The target was a bacterial sulfotransferase family protein.

Target sequence: MSNDVIVFGVGHSGTSLLTKMLHTLGWKANDADESFVESEGLRAINRDIIANGYSPDHSESQIKFIASLGRPFALKDPRLVETLPHWIASFEAAGLQPTLLMIERDRDALAQSYLDRKEMVGTQPGTRQKTLSELIELASRAFARWPHSKMVIQYENLVQAALLVKENRSMRRSGGLWLDDQSQIASSEVS

Starting minibinder: MYKEEIKKFLKKKGLDSPPLLKLAIIIMKISGIVPGKEEIKKFLKRFIKVMEEQGEVYEKKKK

The two are predicted to dock like this:
Amino acid sequence: MSNDVIVFGVGHSGTSLLTKMLHTLGWKANDADESFVESEGLRAINRDIIANGYSPDHSESQIKFIASLGRPFALKDPRLVETLPHWIASFEAAGLQPTLLMIERDRDALAQSYLDRKEMVGTQPGTRQKTLSELIELASRAFARWPHSKMVIQYENLVQAALLVKENRSMRRSGGLWLDDQSQIASSEVS
Amino acid sequence: MYKEEIKKFLKKKGLDSPPLLKLAIIIMKISGIVPGKEEIKKFLKRFIKVMEEQGEVYEKKKK
Repeated sequence: MSNDVIVFGVGHSGTSLLTKMLHTLGWKANDADESFVESEGLRAINRDIIANGYSPDHSESQIKFIASLGRPFALKDPRLVETLPHWIASFEAAGLQPTLLMIERDRDALAQSYLDRKEMVGTQPGTRQKTLSELIELASRAFARWPHSKMVIQYENLVQAALLVKENRSMRRSGGLWLDDQSQIASSEVS
Repeated sequence: MYKEEIKKFLKKKGLDSPPLLKLAIIIMKISGIVPGKEEIKKFLKRFIKVMEEQGEVYEKKKK
């Protein structure tokens, strides 16, 4: 299994959370920005592909970008939902076989997240607006086409795991008079 | 093979839950760590720390 990772999923599915975890655990961030944990080089190429359609000029840019990466990397850009198939040949040409980590989130929760943030789904400058269902379908098809190691993580499980650890550690800290080291604190509080 | 070692470690910490166990197995698998008792223990300590930090971020945003 390759140590290089591409984090993949529809926006608001927790891709930033998962990618930041991987960076903290030692995967190279390279040119990821701090706000969205998105690779700036990857994002720039993807924006151009979406706006102008894929062309041979993109292949040259992709190969140059991939060659610049420190390894093992964890790369993220939600635009990959639309562009990932165009990257398969470029990674293979570079002799790389990244593992694809797809993160999925309940569709109704995704829709609610966009409403809560008052954001438009799937809007990219200069392109047709896509519905949430269209983005989910594109992600599913792109994942199916990925030819190397791939796995799915459910957003809800990622969040539950993080909160379980936080609550367990908080209880240990706040209860200076609490149970000894074999405490059975956590399981019922997560559900 | 190493699933039981991960489960034992998490159980001692009171963190033996299916979502966390599954995630730990996935992340260890992609890390390329060669399974040994000390390597597994070192990874899990760091992983738990990272998960705690992400849980703090998530609790602040709580939505």

All structures and binding effects described here were computed rather than measured.

The first candidate carried I26V in binder helix 2, where isoleucine lay against target strand residues M151 and I153. The replacement was predicted to be neutral and was not kept. Valine reached both partners, suggesting that the extra carbon was dispensable.

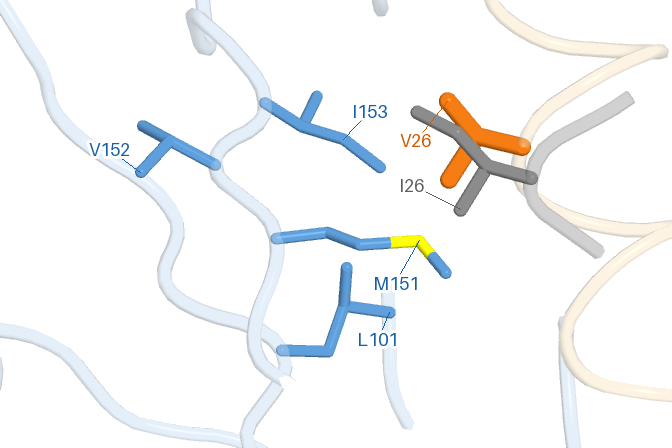
I26V beside target M151 and I153, with the old side chain gray, the new one orange and target residues blue. The close-ups each come from a single predicted structure, whose polar contacts are dashed; the text counts only contacts that most of the models share.

The next candidate combined G14P and L15V in a loop with P19W in helix 2. G14 had grazed the target, L15 had touched its L164, V165 and N168, and P19 its N157. Computed binding went down, and the starting design remained the current lead. W19 added a hydrogen bond to target Q160, but V15 retained only L164, so poorer loop packing may have outweighed that gain.

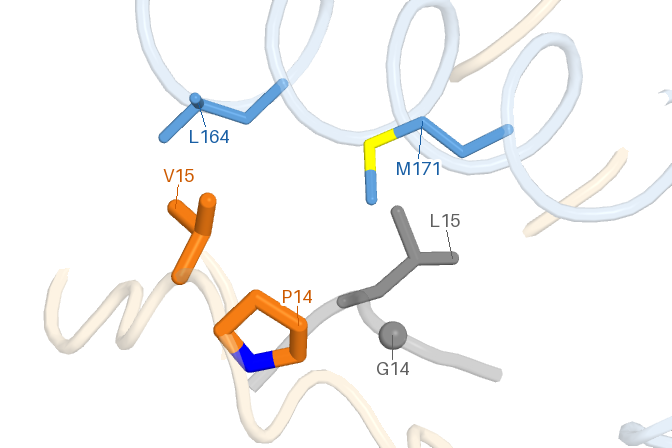
L15V and G14P near target L164 and M171, with the old binder superimposed on the new pose.

L15M and P19L revisited two of those sites, joined by E56V in helix 3, where glutamate rested against target K166. The set was predicted to be neutral and was dropped. M15 exchanged target L164 for R169, L19 added Q160, and V56 kept K166, apparently preserving comparable packing.

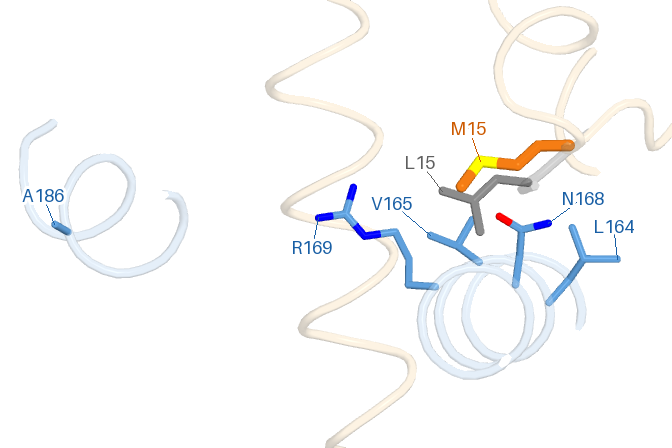
L15M among target L164, V165, N168 and R169.

K13L in helix 1 was tested with Q54E and E59S in helix 3. K13 had brushed the target, Q54 had contacted its L17 and M21, and E59 had formed a salt bridge with its K166. Computed binding held steady, and none was retained. The bridge and the contact between position 54 and M21 disappeared, perhaps offset by new backbone hydrogen bonds to target N168 and N3.

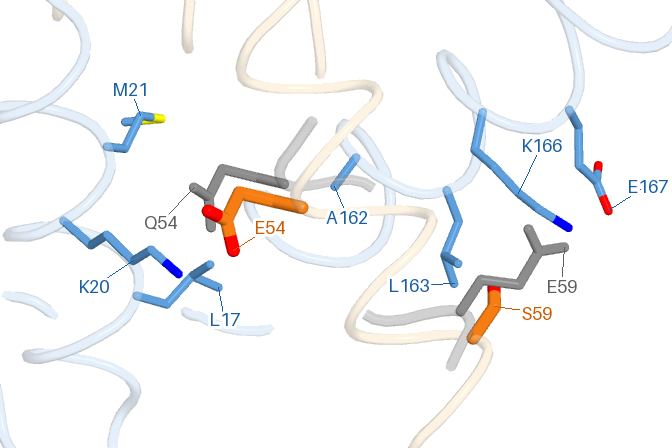
Q54E and E59S with target L17, M21, L163 and K166.

Another candidate paired L20A with E56N. L20, in helix 2, had covered target A161 and V165, while E56 adjoined K166. The modelled interaction got weaker, and the pair was discarded. N56 still met K166, whereas A20 fell short of V165, making lost hydrophobic contact a plausible cause.

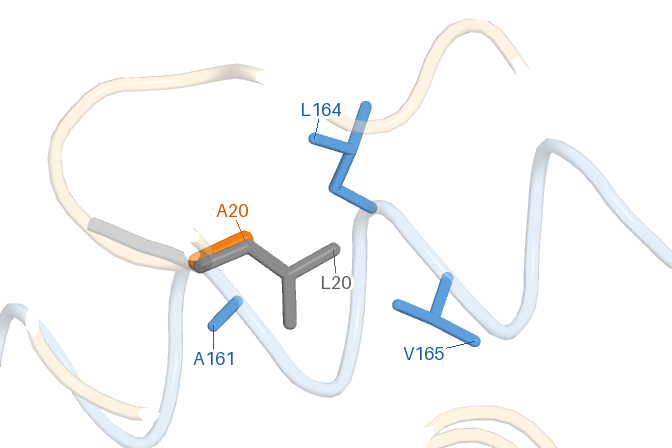
L20A facing target A161, L164 and V165.

V57E altered a helix 3 residue with no persistent target contact. It was predicted to boost binding, and this candidate became the current lead. E57 also made no lasting contact, leaving the gain without a direct explanation. Elsewhere, binder I30 reached target V5 and Q54 hydrogen-bonded to the target's L17 backbone, while E52 lost its salt bridge to target R173.

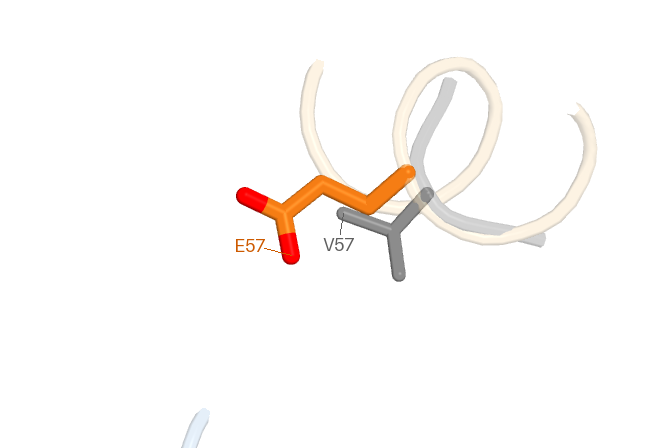
V57E, with no target residue near enough to be drawn.

I30A and Q54L followed. I30, in helix 2, had touched target V5, W27 and M151, and Q54 had lain against target L17 and M21. Computed binding went up, and both joined V57E in the current lead. A30 contacted target L101, the backbone of binder residues 30 to 32 gained hydrogen bonds to target S2 and N3, and L54 reached target A162 as well as L17 and M21. Alanine may have allowed a closer approach, and leucine probably suited its nonpolar surroundings, but their contributions were not separated.

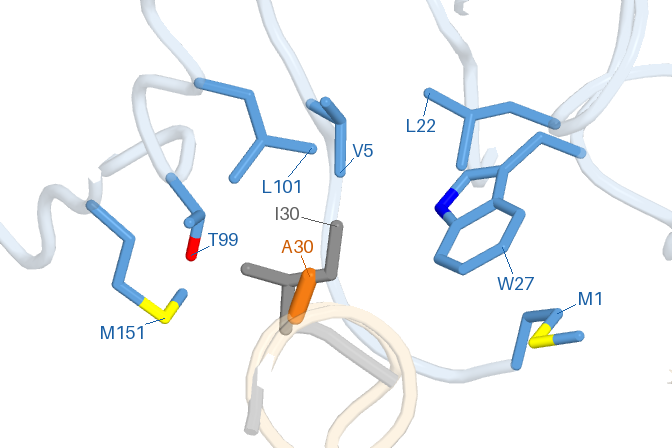
I30A amid target V5, W27, L101 and M151.

L15F and I26P changed the loop leucine beside target L164, V165 and N168 and the isoleucine over target M151 and I153. The pair was predicted to be deleterious and was rejected. F15 traded L164 for R169. P26 kept its partners, but binder S31 and G32 lost backbone hydrogen bonds to the target, possibly because proline disturbed helix 2.

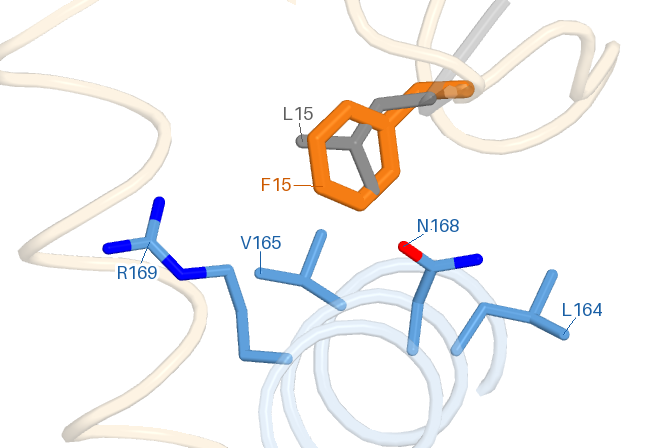
L15F near target L164, V165, N168 and R169.

I26T, at the same site over target M151 and I153, came with K11E at a helix 1 position lacking stable contacts. The modelled interaction was essentially unchanged, and neither was adopted. E11 remained unengaged and T26 kept both partners, again suggesting that a smaller branched residue sufficed.

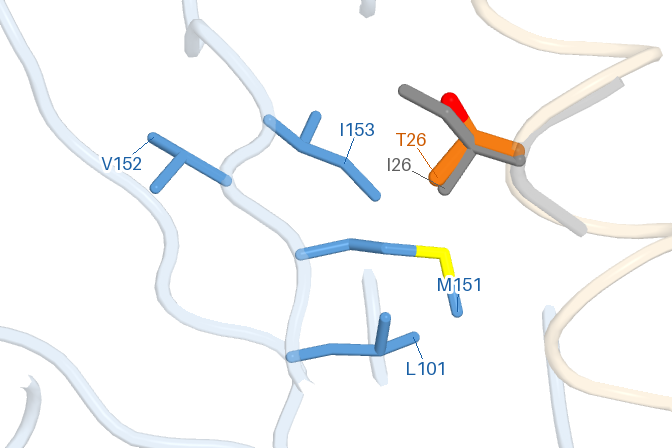
I26T against target M151 and I153.

K7Q, I48V and E56Q were introduced together. K7 in helix 1 had no regular partner, I48 in helix 3 skimmed target V165, and E56 touched target K166. They were predicted to be neutral and were not carried forward. Q7 stayed free, V48 remained peripheral and Q56 kept K166, implying that position 56 did not require a negative charge.

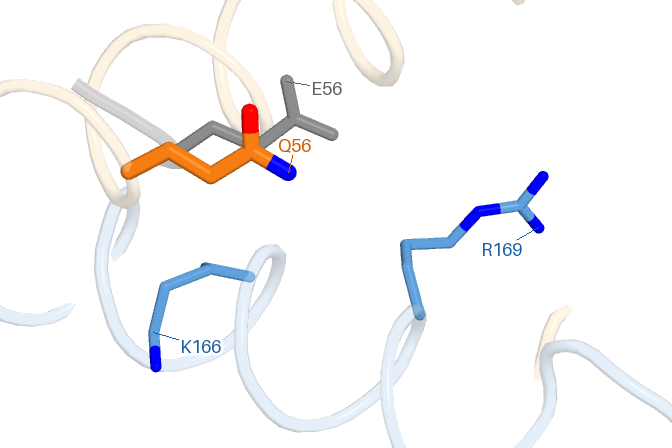
E56Q beside target K166 and R169.

L15M, at the loop contact with target L164, V165 and N168, was next paired with A30D, where alanine met target L101 and N3. Computed binding went down sharply, and the current lead stood. The binder shifted, D30 hydrogen-bonded to target T99, and binder S31 lost its backbone bond to N3. Because L15M had appeared in a neutral candidate, the likelier cause was aspartate, whose charge would be costly to bury in a largely hydrophobic site.

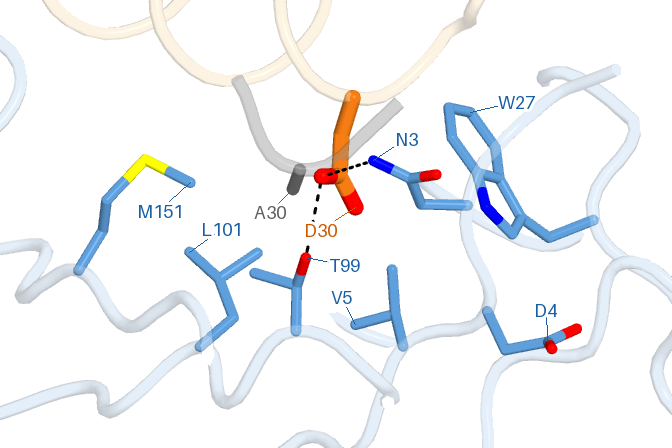
A30D among target N3, W27, T99 and L101.

The following candidate carried K22E in helix 2 with I48L and E56Y. K22 and I48 had made glancing contact with target N157 and V165, respectively, and E56 had leaned on K166. The combination was predicted to be beneficial, and all three entered the current lead. E22 stayed marginal, L48 settled against V165, and Y56 kept K166 while hydrogen-bonding to target R173, which also regained its salt bridge with binder E52. Closer engagement of helix 3 probably helped, although no replacement was isolated.

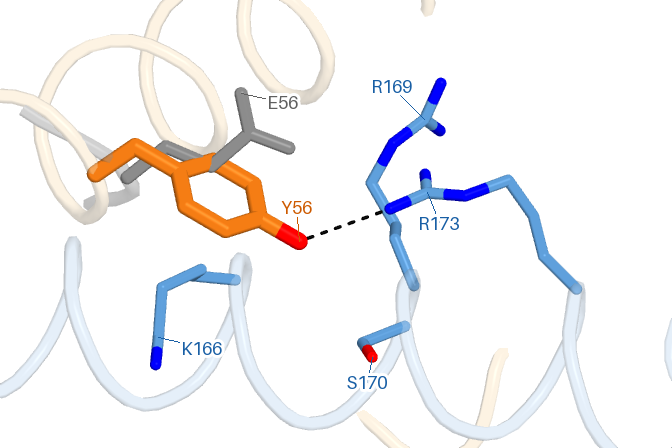
E56Y with target K166, R169 and R173.

K13Y, I27V and E52P came next. The K13 backbone had bonded to target N168, I27 in helix 2 had touched target M21, L22 and W27, and E52 had formed salt bridges with target R169 and R173. Computed binding changed little, and the set was left out. V27 lost L22 and the bridges vanished, but new packing of Y13 against target L179 and Q184, and of P52 against target V165 and W178, may have compensated.

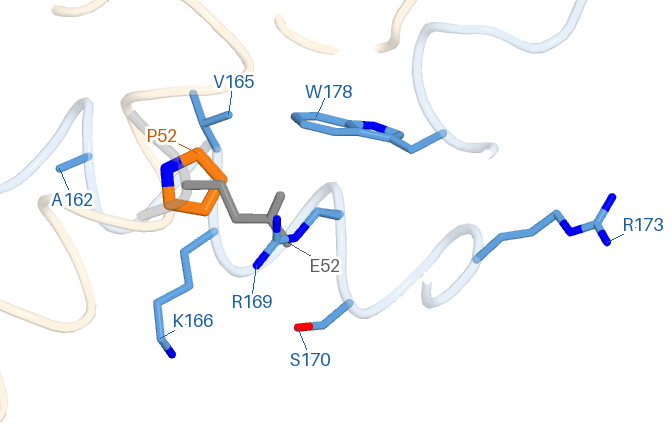
E52P near target V165, R169, R173 and W178.

I27V, facing target M21, L22 and W27, was also combined with M51I and Y58K in helix 3. M51 had contacted target A161, A162 and V165, and Y58 had covered target V159 and L163. These replacements were predicted to diminish binding and were not kept. V27 retained only W27, I51 swapped A161 for M21, and K58 lost L163 while reaching target L17 and hydrogen-bonding to Y155. Reduced hydrophobic coverage was a possible cause.

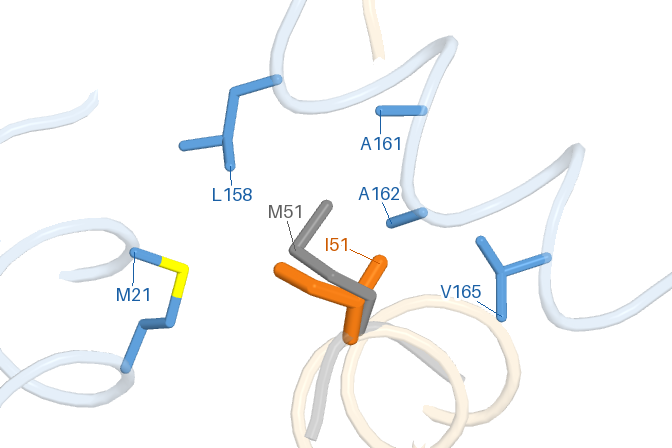
M51I between target M21, A161, A162 and V165.

V50A shortened a helix 3 side chain lying against target M21, T24 and L25. It was predicted to be neutral, leaving the current lead in place. Alanine kept all three partners and apparently sufficed, although binder R46 lost its hydrogen bond to the T24 backbone.

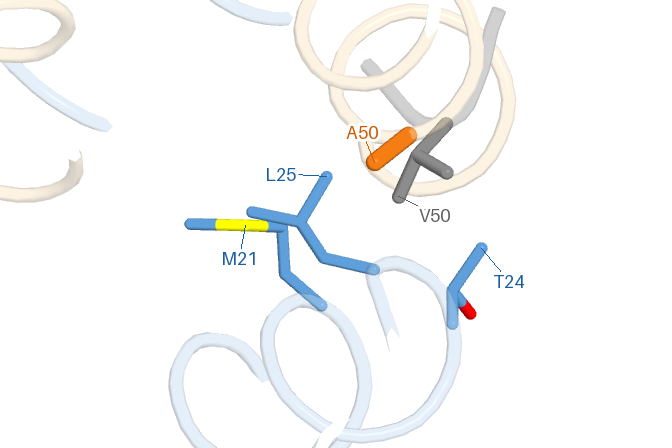
V50A against target M21, T24 and L25.

The best design overall carried K22E, I30A, I48L, Q54L, E56Y and V57E. Its modelled interaction was far stronger than that of the starting design, and its interface was predicted with confidence.

Final sequence: MYKEEIKKFLKKKGLDSPPLLELAIIIMKASGIVPGKEEIKKFLKRFLKVMEELGYEYEKKKK

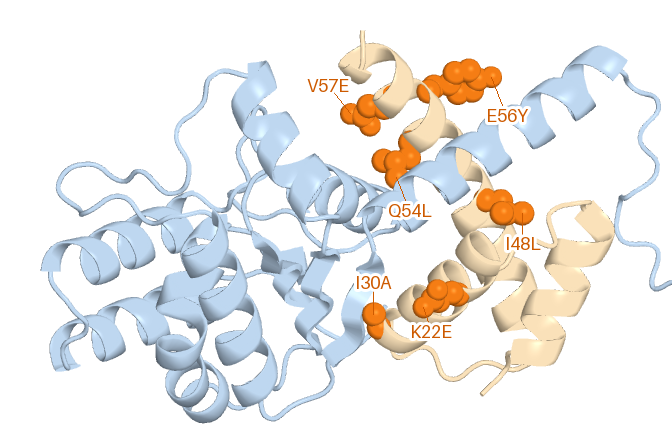
The final complex, with the target pale blue, the binder pale orange and side chains that differ from the start as orange spheres.

The predictions favored a mainly hydrophobic binder face. Binder L15, L20, L48, M51 and Y58 covered the target helix from V159 to V165, while I27, V50 and L54 met the patch around target L17, M21 and L25. The favored combinations placed alanine at position 30, beside backbone hydrogen bonds to target S2 and N3, leucine at 48 and 54, and tyrosine at 56, within reach of target R173. Glutamate at 57 was favored without a lasting contact. Positions 26 and 50 tolerated smaller side chains, and the salt bridges of E52 and E59 appeared expendable when other contacts formed. Judging from combined replacements, the changes to avoid were aspartate at 30 above all, proline at 26, and loss of nonpolar bulk at 15, 20 or 58.